The target was a phosphatidylethanolamine-binding protein from Xanthomonadales. Its binding site consisted mostly of loops, with contributions from strands and a helix, and mixed nonpolar side chains with both acidic and basic ones. The binder was a 65-residue minibinder that met this site with two helices.

Target sequence: MRRLPLWLCLSMAPLAALAAQGFVLDSPTLTADGRMPLVNVYTRCGGGNQSPALRWHDPPAGTKSYAVTMYDPDADFWHWIAYDIAVGAHGLNAGAGTPHNGDAPGDTEQPRNDFGDAGYSGPCPPPGKPHHYVFTVYALDVPELGIQAHFSRKAALAGIERHALAKATLTVVWGR

Starting binder sequence: QPETKAERKKRRLQMFLEASKEKLEDLLKAFKETGGSGESIKALIDFSPAFKEKLADLLENLAEE

Backbone model:
């Protein structure tokens, strides 16, 4: 007499679905909810103004490019916007967003941030309560947004949101 | 005292205006120190449209409430 418990069949089914939900952003030098290293802080605040190294893993099926942002929700301030990052990229090296560095992958577009700089500008909040700096990677369903570099920040952000299949975040803090 | 939505929007505008003032001071210093290099001129040219765009966003947010 062969008996197969019904619950064994159910426990085998969800493994593939869990793997599809694993889009993750991390960094070799940033600690989640930790203080941002000084090398990544804006020069006026004593930092090196270098964009941090970022790594991401397990993008959803259908991903054709990436976008990366850094946003301060405490000030409503966009510090970094990068898009058209090649689908073969598994991250960004340190300095990829630093103005005049040129370390970004291939055809990556980096419009002016809210400081007026192309690419990355590090934290420099007013003295007082520390601010949150949210790094986000977006997996996009198109190979490029088709948005030109002279366009507004709003157009870039709208294009990213329209084409996002998934996103992952990493938040750090900094204050003076 | 909890901050109202209107007070938060005004604080964000004030932070932006102060940061923009500081940015412009740095750009003018670089312009003077380099004797008006092409890079320092480009940075000044780029500042104006970025400032206008963000200022408009913050003013529109303030007006929506």
């Amino acid at each position: 007499m062969r008996r197969l418990p019904l619950w064994l069949c159910l426990s085998m089914a969800p493994l593939a679905a869990l793997a599809a939900q694993g889009f993750v952003l991390d960094s070799p030098t940033l600690t989640a909810d930790g203080r941002m290293p000084l090398v990544n802080v804006y020069t006026r605040c004593g930092g090196g103004n270098q964009s941090p190294a970022l790594r991401w893993h397990d993008p959803p099926a259908g991903t054709k490019s990436y976008a990366v942002t850094m946003y301060d929700p405490d000030a409503d301030f966009w510090h970094w916007i990068a898009y058209d990052i090649a689908v073969g990229a598994h991250g960004l090296n340190a300095g990829a967003g630093t103005p005049h560095n040129g370390d970004a992958p291939g055809d990556t577009e980096q419009p002016r941030n809210d400081f007026g700089d192309a690419g990355y500008s590090g934290p420099c909040p007013p003295p007082g309560k520390p601010h949150h700096y949210v790094f986000t990677v977006y997996a996009l369903d198109v190979p490029e947004l088709g948005i030109q570099a002279h366009f507004s920040r709003k157009a870039a952000l709208a294009g990213i949101e329209r084409h996002a299949l998934a996103k992952a975040t990493l938040t750090v803090v900094w204050g003076r | 005292q909890p901050e109202t939505k209107a007070e938060r929007k005004k604080r964000r505008l004030q932070m932006f205006l102060e940061a923009s003032k500081e940015k412009l001071e740095d750009l003018l210093k670089a312009f003077k120190e380099t004797g008006g290099s092409g890079e320092s001129i480009k940075a000044l040219i780029d500042f104006s449209p970025a400032f206008k765009e963000k200022l408009a966003d913050l003013l529109e947010n303030l007006a929506e409430e």

All structures and binding effects described here were model predictions, and experiments might show otherwise. Each mutant was made from, and compared with, the best binder up to that point, termed the parent.

## Mutant 1: E22G/E25D

E22G/E25D altered two glutamates in binder helix 1. Glu22 had rested against target Arg44 and hydrogen-bonded to it through the backbone, while Glu25 had formed a salt bridge with it. With these mutations, engagement with the target was predicted to be impaired, and the parent was kept. No reliable bound arrangement emerged. Glycine may have loosened the helix, or the shorter aspartate may have fallen short of the arginine.

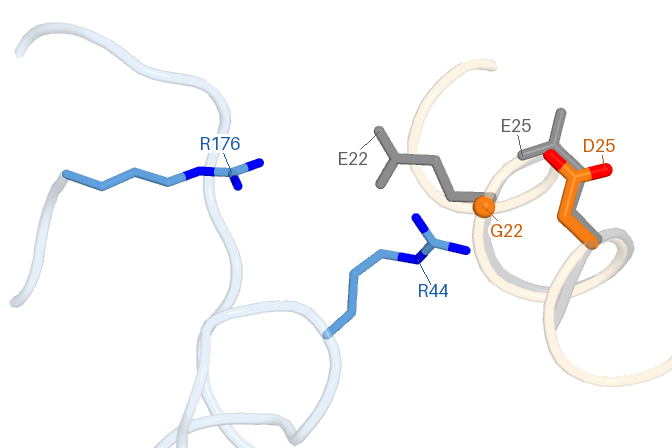
E22G/E25D near target Arg44 and Arg176, with old side chains in gray, new ones in orange and target residues in blue. Here and below, any dashes link polar atoms that lie close in one sampled model; the text goes by what most predictions agree on, which may be fewer bonds.

## Mutant 2: A19V/E53Q

A19V/E53Q changed binder Ala19, which grazed target Phe115, and helix 2 residue Glu53, which hydrogen-bonded to target Ser152 and the backbone of Arg153 and Lys154. Once both mutations were made, the modelled interaction was severely undermined, and they were discarded. The binder could not be placed with confidence. Branched valine may have crowded the interface or suited helix 1 poorly, but its effect was not isolated.

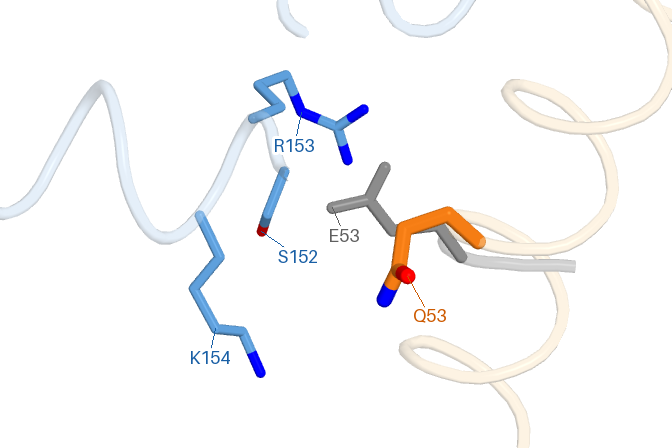
E53Q with target Ser152, Arg153 and Lys154.

## Mutant 3: K54L

K54L replaced a helix 2 lysine that formed salt bridges with target Asp76 and Asp114 and hydrogen-bonded to the Asp76 backbone, despite lying near target Arg153. The change greatly decreased predicted affinity and was not retained. No dependable complex was obtained, plausibly because leucine offered neither a charge nor a hydrogen-bond donor to this acidic spot.

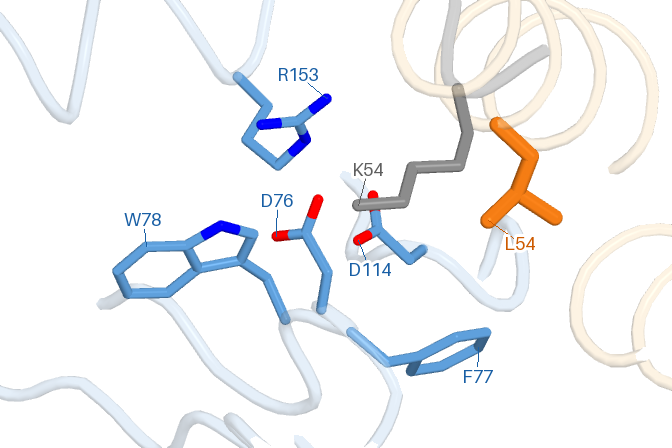
K54L overlaid on the parent's pose, with target Asp76, Asp114 and Arg153.

## Mutant 4: F16Y/D57E

F16Y/D57E affected binder Phe16, which lay against target Phe77 from helix 1, and binder Asp57, which paired with target Arg153 and Lys154 from helix 2. With these mutations, engagement was expected to be greatly enhanced, and this mutant became the parent.

Binder Tyr16 kept the aromatic contact and added a hydrogen bond to the backbone of target Asp114, while binder Glu57 bridged only to target Arg153. A hydroxyl that anchors an already packed ring was an attractive explanation, although glutamate's longer reach and greater helix preference could also have contributed.

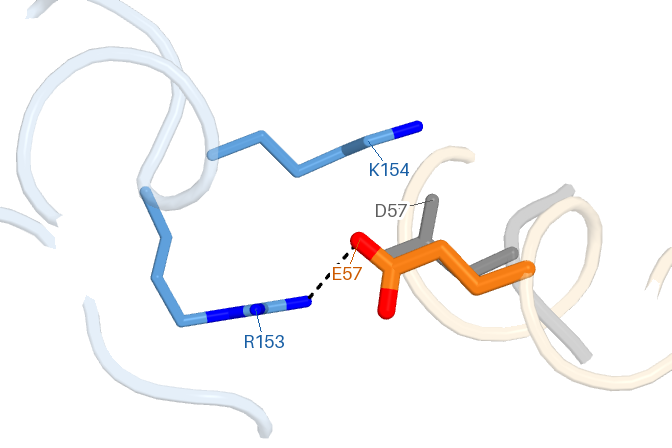
D57E with target Arg153 and Lys154.

## Mutant 5: R12W/L58I

R12W/L58I touched both binder helices. Arg12 in helix 1 had hydrogen-bonded to the backbone of target Pro73 and Asp74 and leaned on Ala75 and Asp76; binder Leu58 had only brushed target Asp76. After these mutations, the computed interaction was much weaker, so the parent stood. The bound geometry was uncertain. The rigid indole may have been too bulky for the target loop, though a cost from isoleucine could not be excluded.

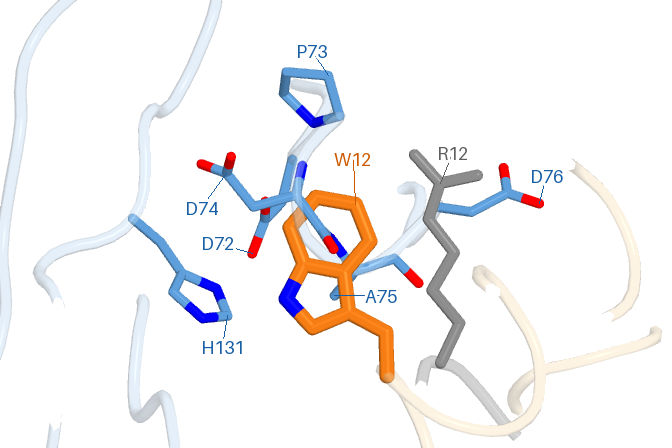
R12W overlaid on the parent's pose, with target Asp72 through Asp76 and His131.

## Mutant 6: K23E

K23E reversed the charge of a helix 1 lysine that hydrogen-bonded to target Tyr42, lay along Phe115 and formed a salt bridge with Asp117. The change sharply lowered predicted affinity and was dropped. No trustworthy placement was found. Glutamate probably turned attraction to target Asp117 into repulsion.

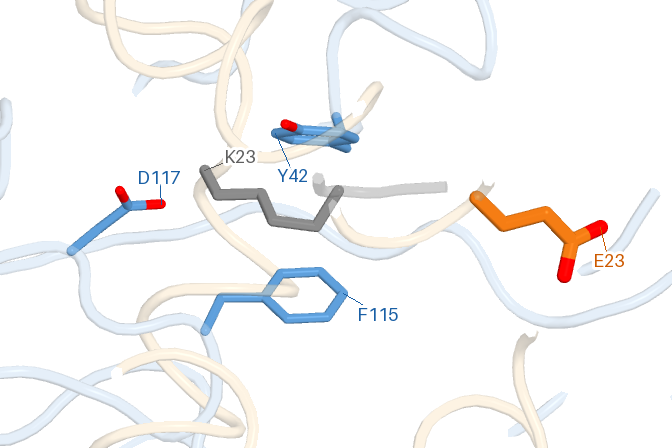
K23E overlaid on the parent's pose, with target Tyr42, Phe115 and Asp117.

## Mutant 7: E57R

E57R replaced the recently acquired helix 2 glutamate, the salt-bridge partner of target Arg153. With arginine there, engagement was predicted to be severely impaired, and glutamate was kept. The complex was poorly defined. A positive side chain facing target Arg153 and Lys154 was presumably repelled, whereas both aspartate and glutamate had complemented this basic patch.

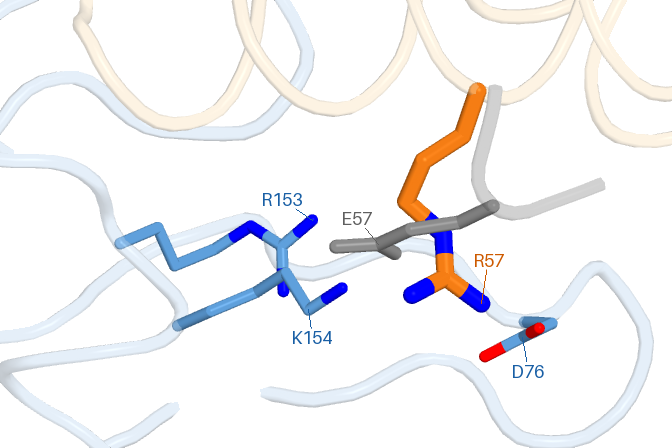
E57R overlaid on the parent's pose, with target Asp76, Arg153 and Lys154.

## Mutant 8: R11K

R11K exchanged one basic residue for another in helix 1, where binder Arg11 hydrogen-bonded to the backbone of target Asp74. Once it was made, the modelled interaction was greatly weakened, and the parent remained. No convincing bound structure resulted. Charge alone was apparently insufficient; the reach and hydrogen-bonding geometry of the guanidinium group may have mattered.

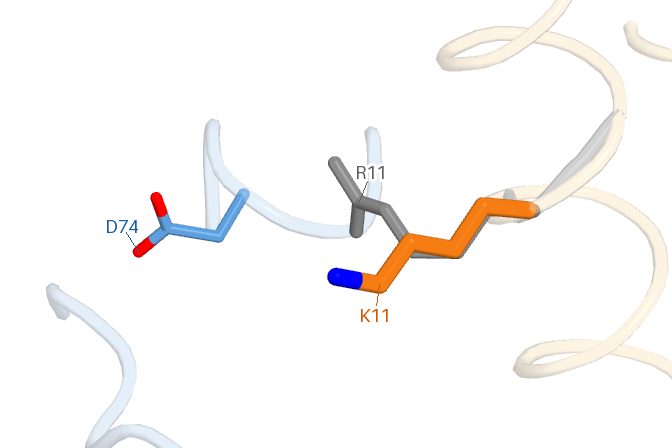
R11K overlaid on the parent's pose, with target Asp74.

## Mutant 9: K54P

K54P substituted the binder lysine that linked target Asp76 and Asp114. This change caused a large fall in computed affinity and was set aside. The mutant had no well-defined position on the target. Like leucine, proline removed the charge suited to those aspartates, and it may also have distorted helix 2.

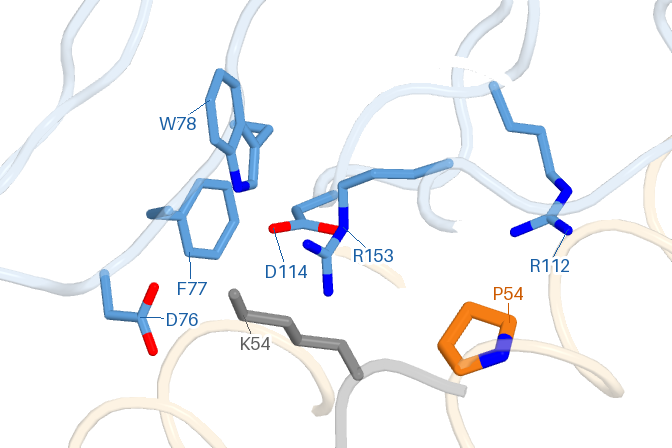
K54P with target Asp76, Phe77, Trp78, Arg112, Asp114 and Arg153.

## Mutant 10: R12L

R12L replaced the binder arginine that hydrogen-bonded to the backbone of target Pro73 and Asp74 and rested on Ala75 and Asp76. With leucine there, engagement was predicted to be enhanced, and this mutant became the parent.

Binder Leu12 lost the hydrogen bonds but kept the packing, and binder Arg8, a helical turn away, picked up the bond to target Pro73. Position 12 thus seemed well served by a moderately sized nonpolar side chain, with a neighbor able to supply the polar contact.

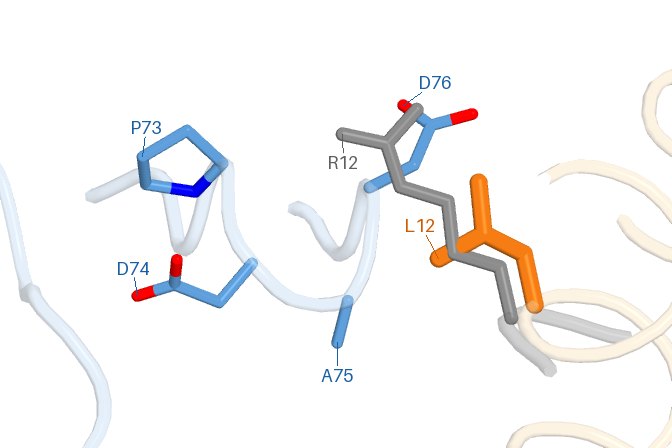
R12L with target Pro73, Asp74, Ala75 and Asp76.

## Mutant 11: K5E/P49E

K5E/P49E altered binder Lys5 in helix 1, which had no persistent target contact, and Pro49 in helix 2, which sat against target Arg112. Once both were made, the computed interaction was strengthened, and the pair was carried forward.

Binder Glu5 still made no lasting contact and Glu49 only skimmed target Arg112, so direct contacts did not explain the gain. Removing proline may have steadied the helix, or the added negative charge may have helped at longer range.

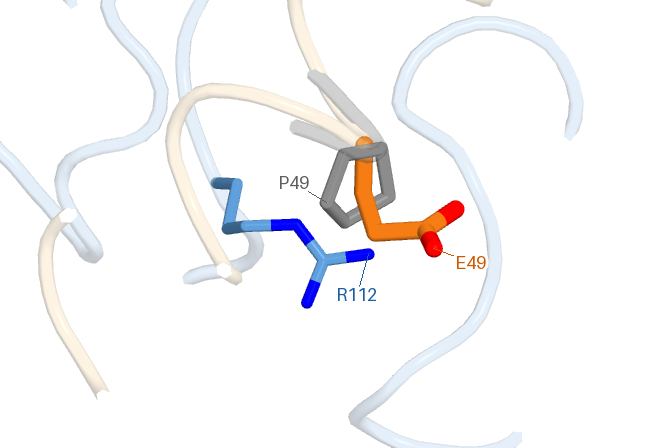
P49E with target Arg112.

## Mutant 12: F47L

F47L reduced the size of a helix 2 side chain that lightly touched target Phe115 and Gly116. The change left predicted affinity essentially unaltered, and the parent was retained. Leucine made the same marginal contacts, suggesting that the ring contributed little. Elsewhere, binder Tyr16 gained packing against target Asp114, while binder Glu22 lost a salt bridge to target Arg44.

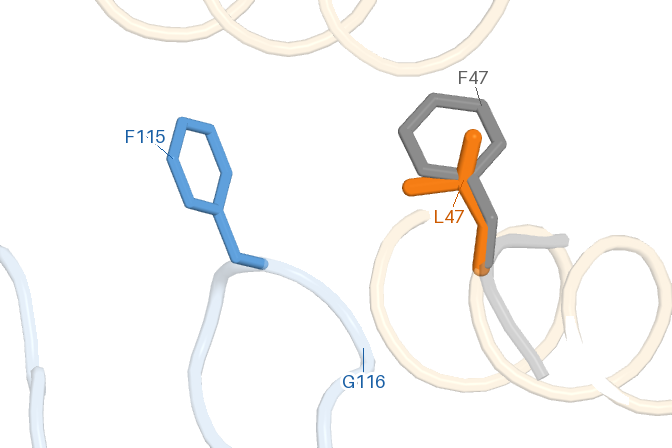
F47L with target Phe115 and Gly116.

## Mutant 13: K54M/L58K

K54M/L58K moved a positive charge one turn along helix 2. Binder Lys54 had bridged target Asp76 and Asp114, whereas binder Leu58 had scarcely reached Asp76. With this pair, engagement was expected to be impaired, and it was not adopted.

Binder Met54 kept only packing against target Asp114. New salt bridges joined binder Lys58 to target Asp76 and binder Glu22 to target Arg176. The relocated lysine perhaps compensated in part, but it did not engage both aspartates.

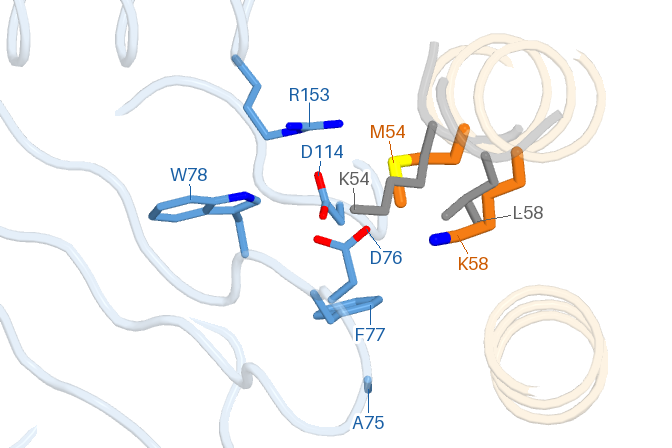
K54M/L58K with target Ala75 through Trp78, Asp114 and Arg153.

## Mutant 14: E53R

E53R reversed the charge of binder Glu53, which in this parent hydrogen-bonded to the backbone of target Lys154. After the mutation, the modelled interaction was preserved at about the parent's level, and the parent stayed.

Binder Arg53 merely grazed target His150 and Phe151. Small adjustments may have offset the lost bond, including a salt bridge from binder Glu22 to target Arg176 and packing of binder Tyr16 and Asp26 against target Phe115 and Arg44, respectively. This tolerance hinted that valine had been the liability in A19V/E53Q, although the parents differed.

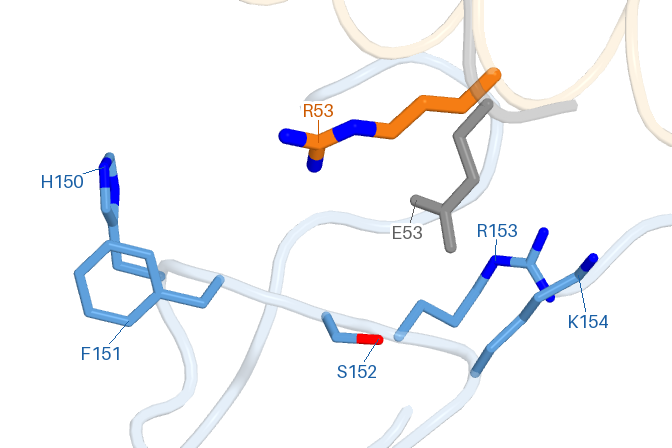
E53R with target His150 through Lys154.

## Mutant 15: Y16W/L58P

Y16W/L58P replaced binder Tyr16, which contacted target Phe77 and the Asp114 backbone, and binder Leu58, at the fringe of target Asp76. The changes greatly decreased predicted affinity and were rejected.

Binder Trp16 still met target Phe77 but lacked the hydrogen bond, binder Pro58 made no stable contact, and binder Glu22 lost its salt bridge to target Arg44. The missing hydroxyl, a proline within helix 2, or both could have been responsible.

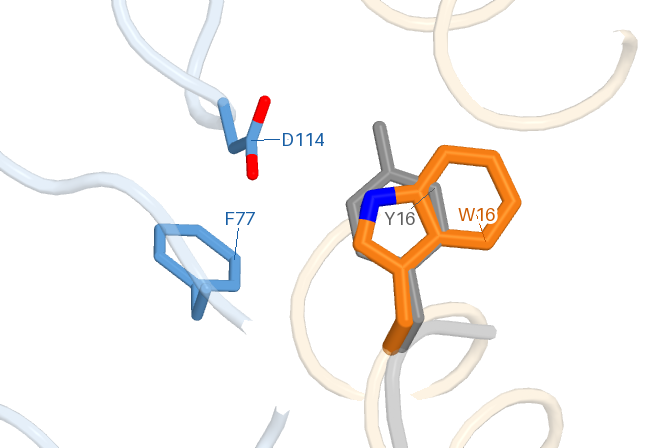
Y16W with target Phe77 and Asp114.

## Mutant 16: A50D

A50D changed a small helix 2 residue that lay in light contact with the target loop from Asn113 to Gly116. With aspartate there, engagement was predicted to be strongly impaired, and alanine was kept.

Binder Asp50 formed a salt bridge with target Arg112, but binder Lys42 came close to that same positive charge. Binder Tyr16 and Lys23 lost their hydrogen bonds to target Asp114 and Tyr42, respectively, and binder Lys54 lost its salt bridge to target Asp76. Accommodating a larger, charged group probably shifted the binder, trading established contacts for a local gain.

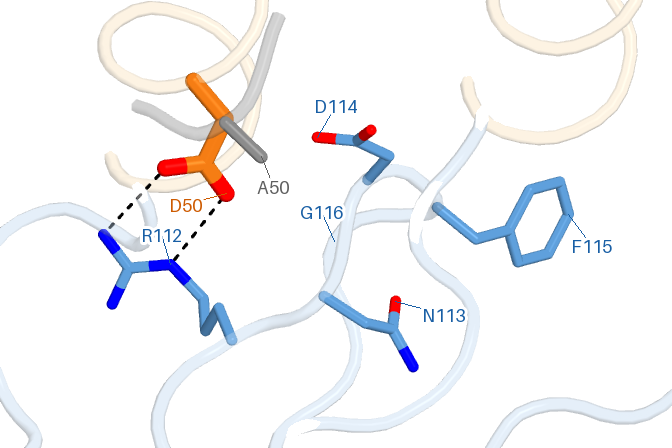
A50D with target Arg112 through Gly116.

## Final design and target preferences

The best design was mutant 11, which carried K5E/R12L/F16Y/P49E/D57E relative to the start. It was predicted to bind far better than the starting binder, with a confidently modelled interface.

Final binder sequence: QPETEAERKKRLLQMYLEASKEKLEDLLKAFKETGGSGESIKALIDFSEAFKEKLAELLENLAEE

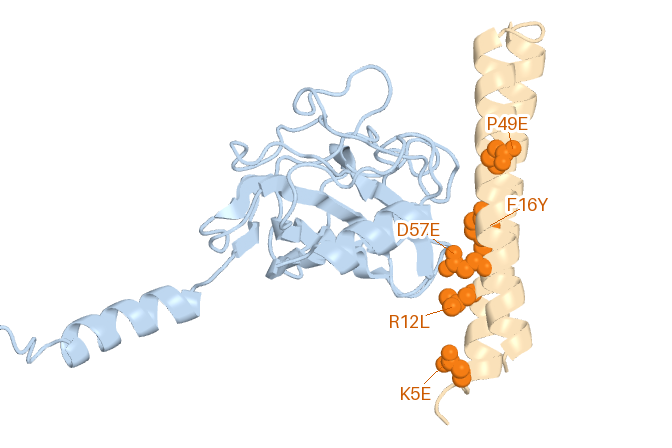
The whole final complex, with the target in pale blue, the binder in pale orange and side chains that differ from the start as orange spheres.

On binder helix 1, the predictions favored nonpolar packing supported by precisely placed polar groups. Leucine suited position 12 against target Ala75, tyrosine at 16 reached both target Phe77 and the Asp114 backbone, and lysine at 23 engaged target Tyr42, Phe115 and Asp117. Binder Met15, never varied, covered target Ala75, Pro126 and His131, while binder Ala19 fitted against target Phe115 and binder Glu22 and Asp26 paired with target Arg44. Arginine was preferred to lysine at 11, although its hydrogen bond was not among the final contacts.

On binder helix 2, the predictions favored matching local charge: lysine at 54 between target Asp76 and Asp114, and an acid at 57 facing target Arg153. Binder Asp46, also unvaried, paired with target Arg112. Positions 47 and 53 tolerated the single mutations tried.

The predictions argued against reversing charge at binder positions 23 or 57, removing it at 54, or placing aspartate at 50. Less certainly, because they arrived with other mutations, they also disfavored tryptophan at 12 or 16, valine at 19, glycine at 22 and proline at 58. Overall, they favored intact helices, small side chains where the binder approached the target's Phe115 loop, and complementary charges at its acidic and basic patches.